# Minibinder variants against a cyanobacterial DUF3368 protein

The target is a DUF3368 domain-containing protein from Cyanophyceae.

Target sequence: MPEVVADTSVMQYLFQTNHLFLLPNLYGTVALPNAVRNELETGQTLGIPLPNPNDFEWIQLVCVGEQILVPQIPGLGPGEREVLSLAVNRPDSLALLDDGLARQYAKRLEIGVTGTLGVLLKAKQSGLIAEVGPVLEALNQFGFRASEETRLSVLRLAAEA

Starting binder: MSAIERLMERVERRVERDPGVYTRRETRRILGILEIYAEYLEAQGGQHAAMVRRLRRFIRAFERAQEGVKPRYESETYLPR

Folding the sequences together gives this model.
Amino acid sequence: MPEVVADTSVMQYLFQTNHLFLLPNLYGTVALPNAVRNELETGQTLGIPLPNPNDFEWIQLVCVGEQILVPQIPGLGPGEREVLSLAVNRPDSLALLDDGLARQYAKRLEIGVTGTLGVLLKAKQSGLIAEVGPVLEALNQFGFRASEETRLSVLRLAAEA
Amino acid sequence: MSAIERLMERVERRVERDPGVYTRRETRRILGILEIYAEYLEAQGGQHAAMVRRLRRFIRAFERAQEGVKPRYESETYLPR
């Protein structure tokens, strides 16, 4: 299996929809860089329903070392930069990213990438959930915004539209 | 010295010691990072022109140095950083 590194948004939305369990079932151990841990902790102190990484044995907290680093660029959050930095230094990795710029950089750096919607598709294909549609509705209620085109594409790929 | 300058210096030293030290994918990833940063600096306008020129020169030299070089290791899973 590829080594999986997760960004804050994927952790957030799977947690808020009660689907965080998908990550260990699909991927086993998931790495979180320190910036993602910090973003989750900050959000918790602000009252946002977010997971505490210490509660999950399948989460490996990883510090970004002095290896090859993706540069700090406006528009790229600290969590996303560190996810990309961890992934670029691993021969086989899968970055879980929702942000368009972050995903574009992943592709340019030949990093395997998927996002919250891709996890749901994989989960249905693996038999972990029966339908993607109801989870998409829950995601929308928590403020996850996907274009109607993207939503329909996901439903068609899931054979639910 | 900035992180990108440290990267360039490290790459230069390692390639000088061992031209085959990087896999083809590692080479492409290093080039990708340098290109992303150069594009970002170019978008800032002329205030970073010297660094952009240095980055572009380094990218070209690194690409040329890697032409025809057979990586020492064929497996993408072996080379540590």
């Amino acid at each position: 299996m590829p080594e999986v590194v997760a960004d804050t948004s994927v952790m957030q939305y799977l947690f808020q929809t009660n689907h965080l369990f998908l990550l260990p079932n699909l991927y086993g151990t998931v790495a979180l860089p320190n910036a993602v841990r910090n973003e989750l902790e900050t959000g918790q102190t602000l009252g946002i329903p977010l997971p505490n990484p210490n509660d999950f044995e399948w989460i490996q907290l990883v510090c970004v070392g002095e290896q090859i680093l993706v540069p700090q660029i406006p528009g790229l959050g600290p969590g996303e930069r560190e996810v990309l930095s961890l992934a670029v230094n691993r021969p086989d990795s899968l970055a879980l990213l929702d942000d368009g710029l972050a995903r574009q950089y992943a592709k340019r750096l030949e990093i395997g990438v998927t996002g919250t919607l891709g996890v749901l598709l994989k989960a249905k294909q693996s038999g972990l959930i029966a339908e993607v549609g109801p989870v998409l509705e829950a995601l929308n209620q928590f403020g996850f915004r996907a274009s109607e085109e993207t939503r329909l594409s996901v439903l068609r790929l899931a054979a639910e539209a | 010295m900035s992180a990108i300058e440290r990267l360039m210096e490290r790459v230069e030293r390692r390639v000088e010691r061992d031209p085959g030290v990087y896999t083809r994918r590692e080479t492409r990833r290093i080039l990708g990072i340098l290109e992303i940063y150069a594009e970002y600096l170019e978008a800032q306008g002329g205030q970073h022109a010297a660094m952009v020129r240095r980055l572009r020169r380094f990218i070209r030299a690194f690409e040329r140095a890697q032409e025809g070089v057979k990586p020492r290791y064929e497996s993408e899973t072996y080379l540590p950083r």

All structures and effects on binding described here come from computer predictions, not from measurements.

## 1. What does Y37E do to the starting binder?

Y37E leaves predicted affinity about where it was, so the starting design remains the baseline. On the binder's second helix, Y37 rests against target P71, and the glutamate does too. Nearby, binder I33 trades target V88 for V70. Since an acid can stand in for the tyrosine, the aromatic ring seems to contribute little here.

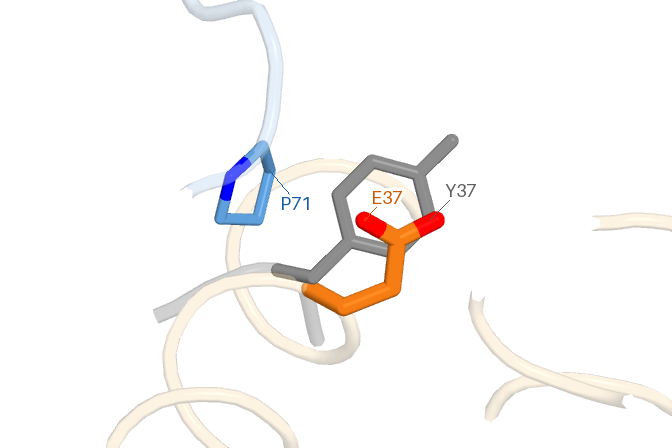
Y37E beside target P71, with the old side chain in gray, the new one in orange and the target in blue. Throughout, dashed lines are the polar contacts of just the one model drawn; only those that persist from model to model count as bonds in the text.

## 2. How does the binder fare with R29M+I33M?

With R29M+I33M, predicted affinity decreases sharply. Both positions lie on the second helix. In the baseline, binder R29 hydrogen-bonds to the backbone of target V88, R90, L109 and E110, while binder I33 sits against target V88 and L109. The candidate cannot be placed reliably on the target. Methionine lacks arginine's hydrogen-bond donors, which is a plausible cause, but the effects of the two edits cannot be separated.

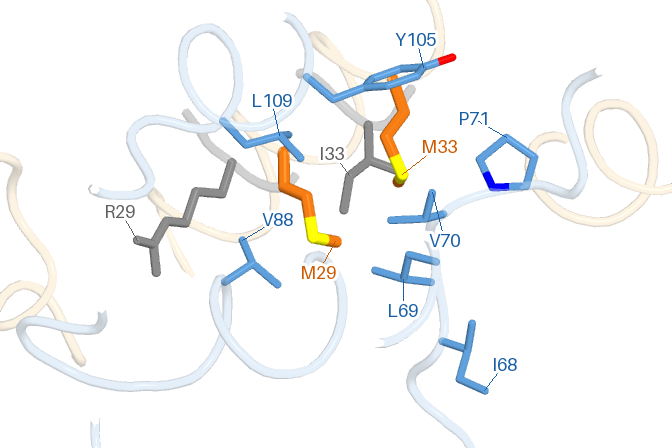
R29M+I33M, with target residues including L69, P71, V88, Y105 and L109.

## 3. What comes of R10E+Y37E?

R10E+Y37E is predicted to boost binding, and both edits are carried into the new baseline. Binder R10, on the first helix, only grazes target Q67, and E10 has no lasting partner. At binder position 37, contact with target P71 becomes marginal.

These contacts do not explain the gain. Y37E alone makes little difference, which points to R10E or the combination, perhaps acting through the binder's overall charge.

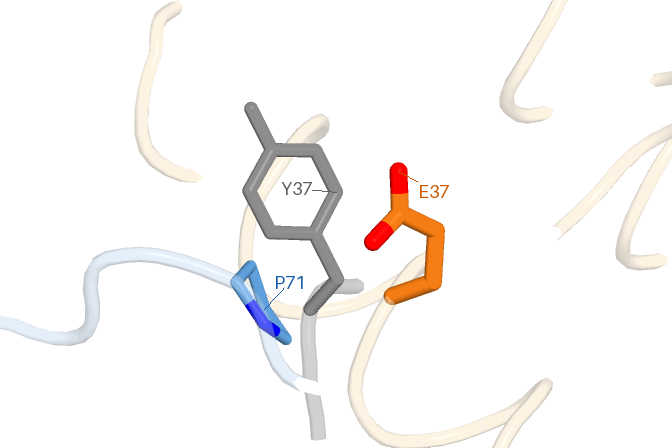
The Y37E edit of this pair, next to target P71.

## 4. Does I33L make a difference?

I33L performs on a par with the baseline in silico and is not kept. Isoleucine and leucine both nestle against target L69, V88 and L109. They have the same size and differ in where they branch, so this hydrophobic patch appears to accept either shape.

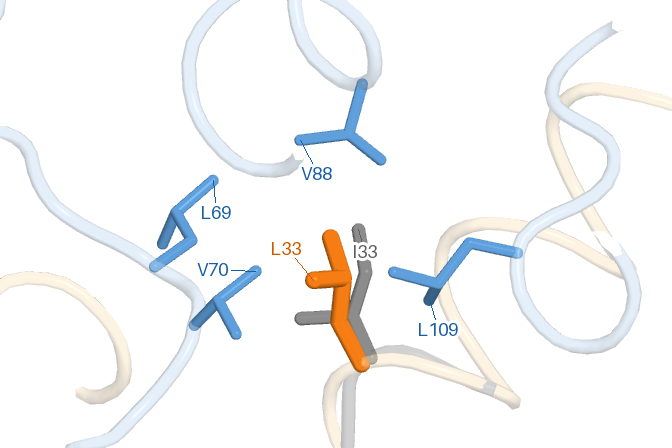
I33L among target L69, V70, V88 and L109.

## 5. What happens with R29V+Y40F?

The modelled interaction gets much weaker with R29V+Y40F. Binder V29 still touches target V88 but loses arginine's hydrogen bonds to the backbone of L109 and E110. Farther along the second helix, binder Y40 lies against target P71 and Q72, whereas F40 meets P74.

The whole binder shifts: its I33 leaves target V88 and L109, and its R25 moves from target E110 to P91. The missing hydrogen bonds may let the helix slip, although Y40F could contribute.

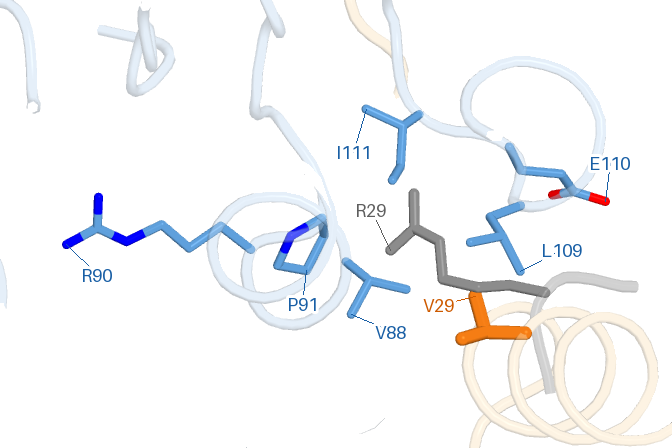
R29V with target V88, R90, P91, L109, E110 and I111.

## 6. What is the effect of reversing a charge with R29E?

R29E is predicted to diminish binding severely. Binder R29 lies against target V88 and E110 and hydrogen-bonds to the backbone of L109 and E110. With glutamate there, no dependable binding arrangement emerges. Backbone carbonyl oxygens pair with hydrogen-bond donors, and a carboxylate offers none. Its negative charge may also repel target E110.

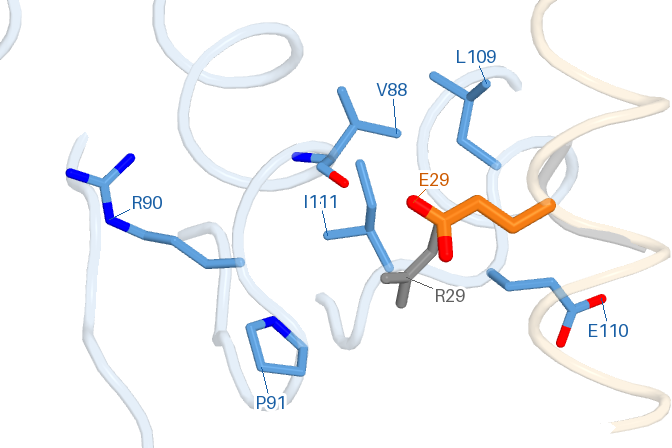
R29E laid onto the baseline's pose, near target V88, R90, L109 and E110.

## 7. How does L7Y compare with the baseline?

Predicted affinity increases with L7Y, which joins R10E and Y37E in the baseline. Binder L7, on the first helix, leans on target L69, and the tyrosine keeps that same partner. No new contact at this position accounts for the result. One possibility is that the broad ring covers the target's leucine more fully while its hydroxyl stays compatible with water.

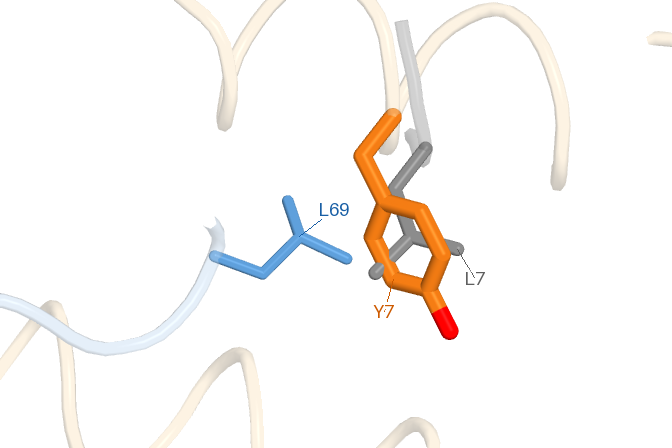
L7Y alongside target L69.

## 8. Where does R6K+R29G leave the design?

R6K+R29G underperforms in silico by a wide margin. In the baseline, R6 on the binder's first helix contacts target Q67, and binder R29 bonds to the backbone of target V88, R90, L109 and E110. The candidate's position on the target is uncertain. Lysine preserves the charge at position 6, while glycine removes the side chain at 29 and tends to destabilize helices. R29G is therefore the likelier cause, though it is not tested alone.

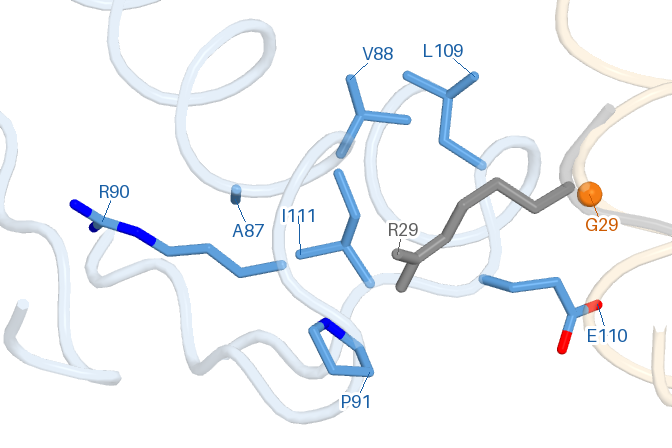
R29G superimposed on the baseline's pose, with target V88, R90, L109 and E110.

## 9. What follows from E39I+R81A?

E39I+R81A brings a large decrease in predicted affinity. Binder E39, on the second helix, forms a salt bridge with target R108, which isoleucine merely brushes. Binder R81, in the terminal loop, lies against target D92, pairs with its charge and hydrogen-bonds to its backbone. Alanine holds no stable contact there, and binder I33 also loses target L109. The charge pairs probably matter, but this candidate cannot show how much each contributes.

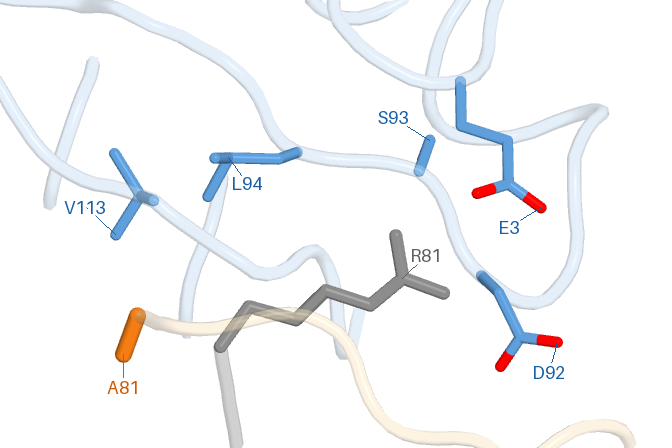
R81A with target E3, D92, S93, L94 and V113.

## 10. How does the interface respond to R25L+R28M?

R25L+R28M makes the modelled interaction far weaker. Both arginines reach from the binder's second helix to target E110: R28 forms a salt bridge with it, and R25 hydrogen-bonds to its backbone and that of target P91. Binder L25 still touches this glutamate but makes no hydrogen bonds, and M28 hardly reaches it. Binder I33 also parts from target L109. Nonpolar side chains seem poorly suited to this polar part of the site, though neither edit is isolated.

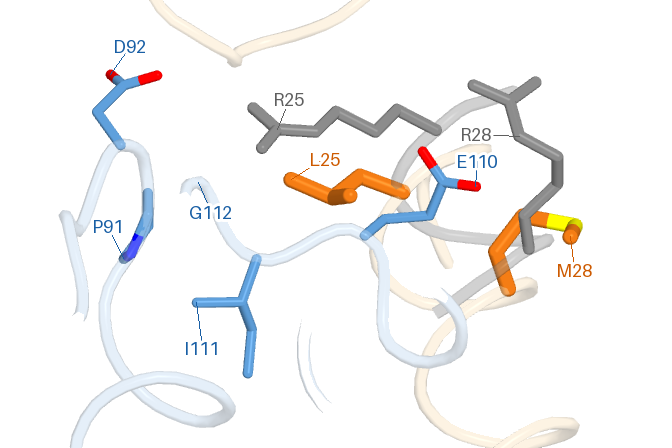
R25L+R28M near target P91, D92, E110, I111 and G112.

## 11. What does an aromatic ring do in R29Y?

Predicted affinity decreases steeply with R29Y. The arginine's bonds to the target backbone around V88 and L109 give way to a complex too uncertain to interpret. Tyrosine can donate a hydrogen bond, but its rigid ring and lone hydroxyl probably cannot reproduce the reach, charge and spread of donors that arginine supplies.

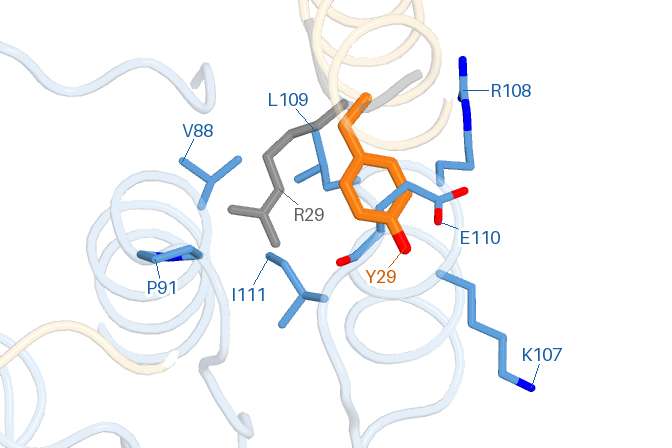
R29Y overlaid on the baseline's pose, with target residues including V88, P91, L109 and E110.

## 12. What is the result of I36H?

I36H is predicted to diminish binding greatly. Binder I36, on the second helix, fits among target P71, Y105, R108 and L109, and the histidine candidate has no trustworthy placement. Those target residues offer rings and aliphatic carbons, so a polar imidazole would likely give up water without finding good partners. Its flat shape may also fit less well.

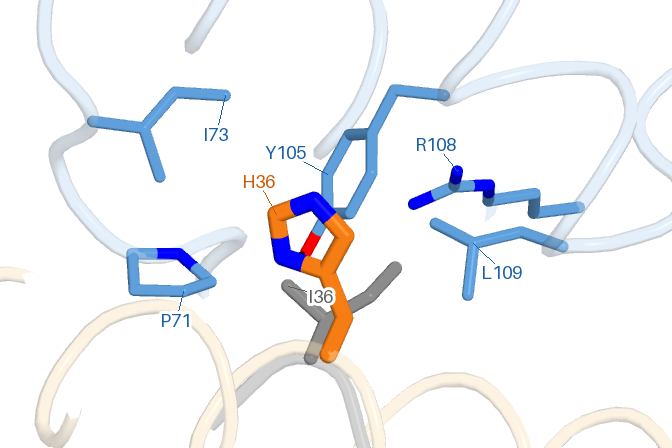
I36H amid target P71, I73, Y105, R108 and L109.

## 13. How does R6T+R25L perform?

R6T+R25L underperforms the baseline in silico. Binder R6 rests on target Q67, which the shorter threonine only skims. Binder L25 stays against target E110 but lacks the arginine's bonds to the P91 and E110 backbone. Elsewhere, binder Y40 gains target I73, while binder R29 and I33 lose their packing against target E110 and L109, respectively.

The setback is milder than with R25L+R28M. The shared edit suggests a cost for R25L, though it has a companion each time.

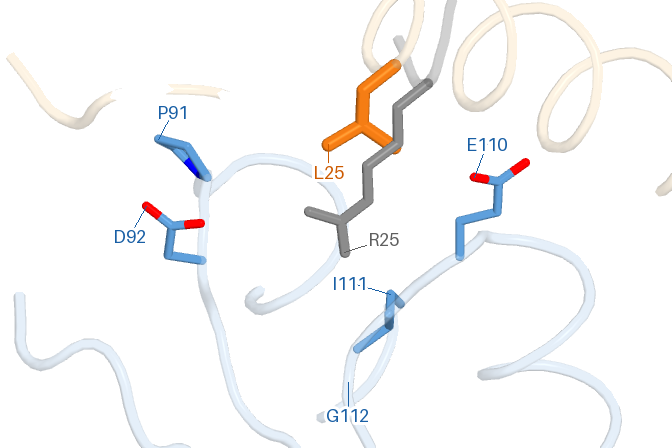
R25L beside target P91, D92, E110, I111 and G112.

## 14. What happens when R25Y+R29L replaces two arginines?

Under R25Y+R29L, the modelled interaction gets considerably weaker. In the baseline, binder R25 and R29 hydrogen-bond to the target backbone in the stretches V88 to P91 and L109 to E110. The candidate finds no convincing position, so its contacts cannot be read. Losing both charged, donor-rich groups is a reasonable explanation, without saying which loss dominates.

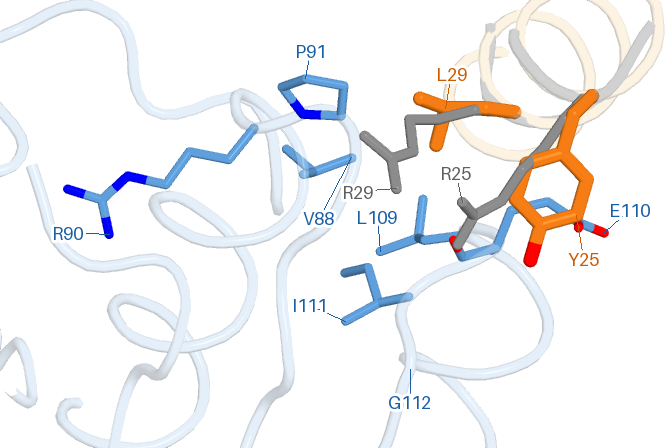
R25Y+R29L laid onto the baseline's pose, near target V88, R90, P91, L109 and E110.

## 15. What does E35L+Y40W change?

E35L+Y40W leaves predicted binding essentially level, and the baseline stands. On the binder's second helix, position 35 makes only glancing contact with target R108, whether it is glutamate or leucine. Binder W40 keeps the tyrosine's contacts with target P71 and Q72, adds I73, and hydrogen-bonds to the Q72 backbone. There is apparently room for a larger ring, but the added contacts bring no clear computed benefit.

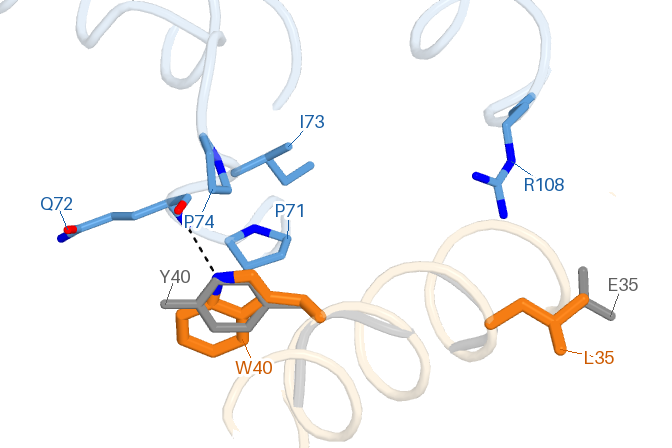
E35L+Y40W with target P71, Q72, I73, P74 and R108.

## 16. What does R29L do by itself?

R29L alone causes a steep decrease in predicted affinity. As with R25Y+R29L, no reliable complex is modelled, so the edit at 25 is not needed for that outcome. Leucine could in principle lie against target V88 and L109, as the arginine does, but its side chain cannot bond to their backbone. Hydrophobic contact alone seems insufficient here.

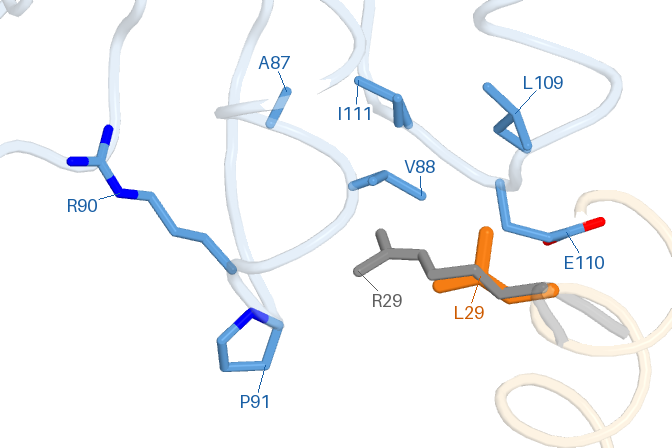
R29L superimposed on the baseline's pose, with target V88, R90, L109 and E110.

## 17. How do the amides of R25N+E39Q fare?

R25N+E39Q heavily underperforms in silico. The baseline has binder R25 bonded to the backbone of target P91 and E110, and binder E39 paired with target R108. How the candidate sits is unresolved. Both replacements are polar, but asparagine is much shorter than arginine and glutamine cannot form a salt bridge. Reach, charge or both may be responsible.

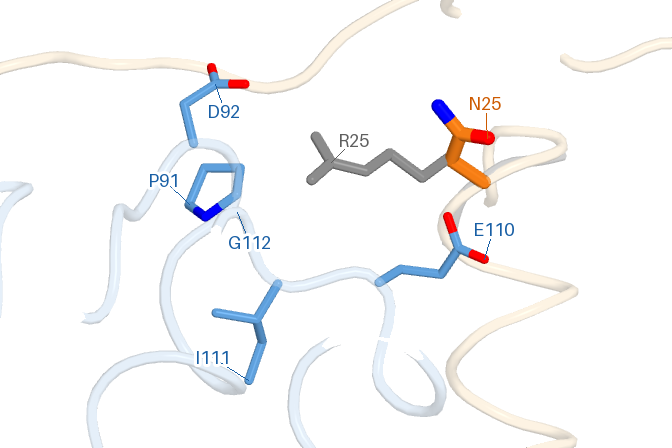
R25N overlaid on the baseline's pose, near target P91, D92 and E110.

## Which design ranks highest?

Candidate 7, carrying L7Y+R10E+Y37E, ranks highest. It far outperforms the starting design in silico, and its interface is modelled with confidence.

Its sequence: MSAIERYMEEVERRVERDPGVYTRRETRRILGILEIEAEYLEAQGGQHAAMVRRLRRFIRAFERAQEGVKPRYESETYLPR

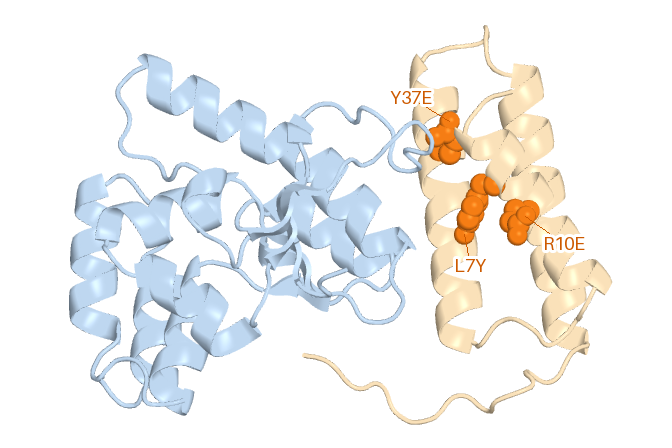
The final complex, with the target in pale blue, the binder in pale orange and the side chains of L7Y+R10E+Y37E as orange spheres.

## What does this target want from a binder?

The predictions most consistently favor arginine at binder position 29, where it hydrogen-bonds to the backbone of target V88, R90, L109 and E110. Glutamate, tyrosine and leucine each sharply reduce predicted affinity, as do paired edits that put methionine, valine or glycine there.

They also favor keeping the other charged contacts: binder R25 at the backbone of target P91 and E110, and salt bridges from binder R28, E39 and R81 to target E110, R108 and D92, respectively. Neutral replacements look best avoided, although that evidence comes entirely from paired edits.

For the target's nonpolar surface, the predictions favor isoleucine over histidine at binder position 36, facing target P71, Y105, R108 and L109. They accept isoleucine or leucine at binder position 33, and prefer tyrosine to leucine at 7, against target L69. Binder position 40 accommodates tyrosine or, alongside E35L, tryptophan. Glutamates at binder positions 10 and 37 are favored as a pair, even though they have little direct contact with the target.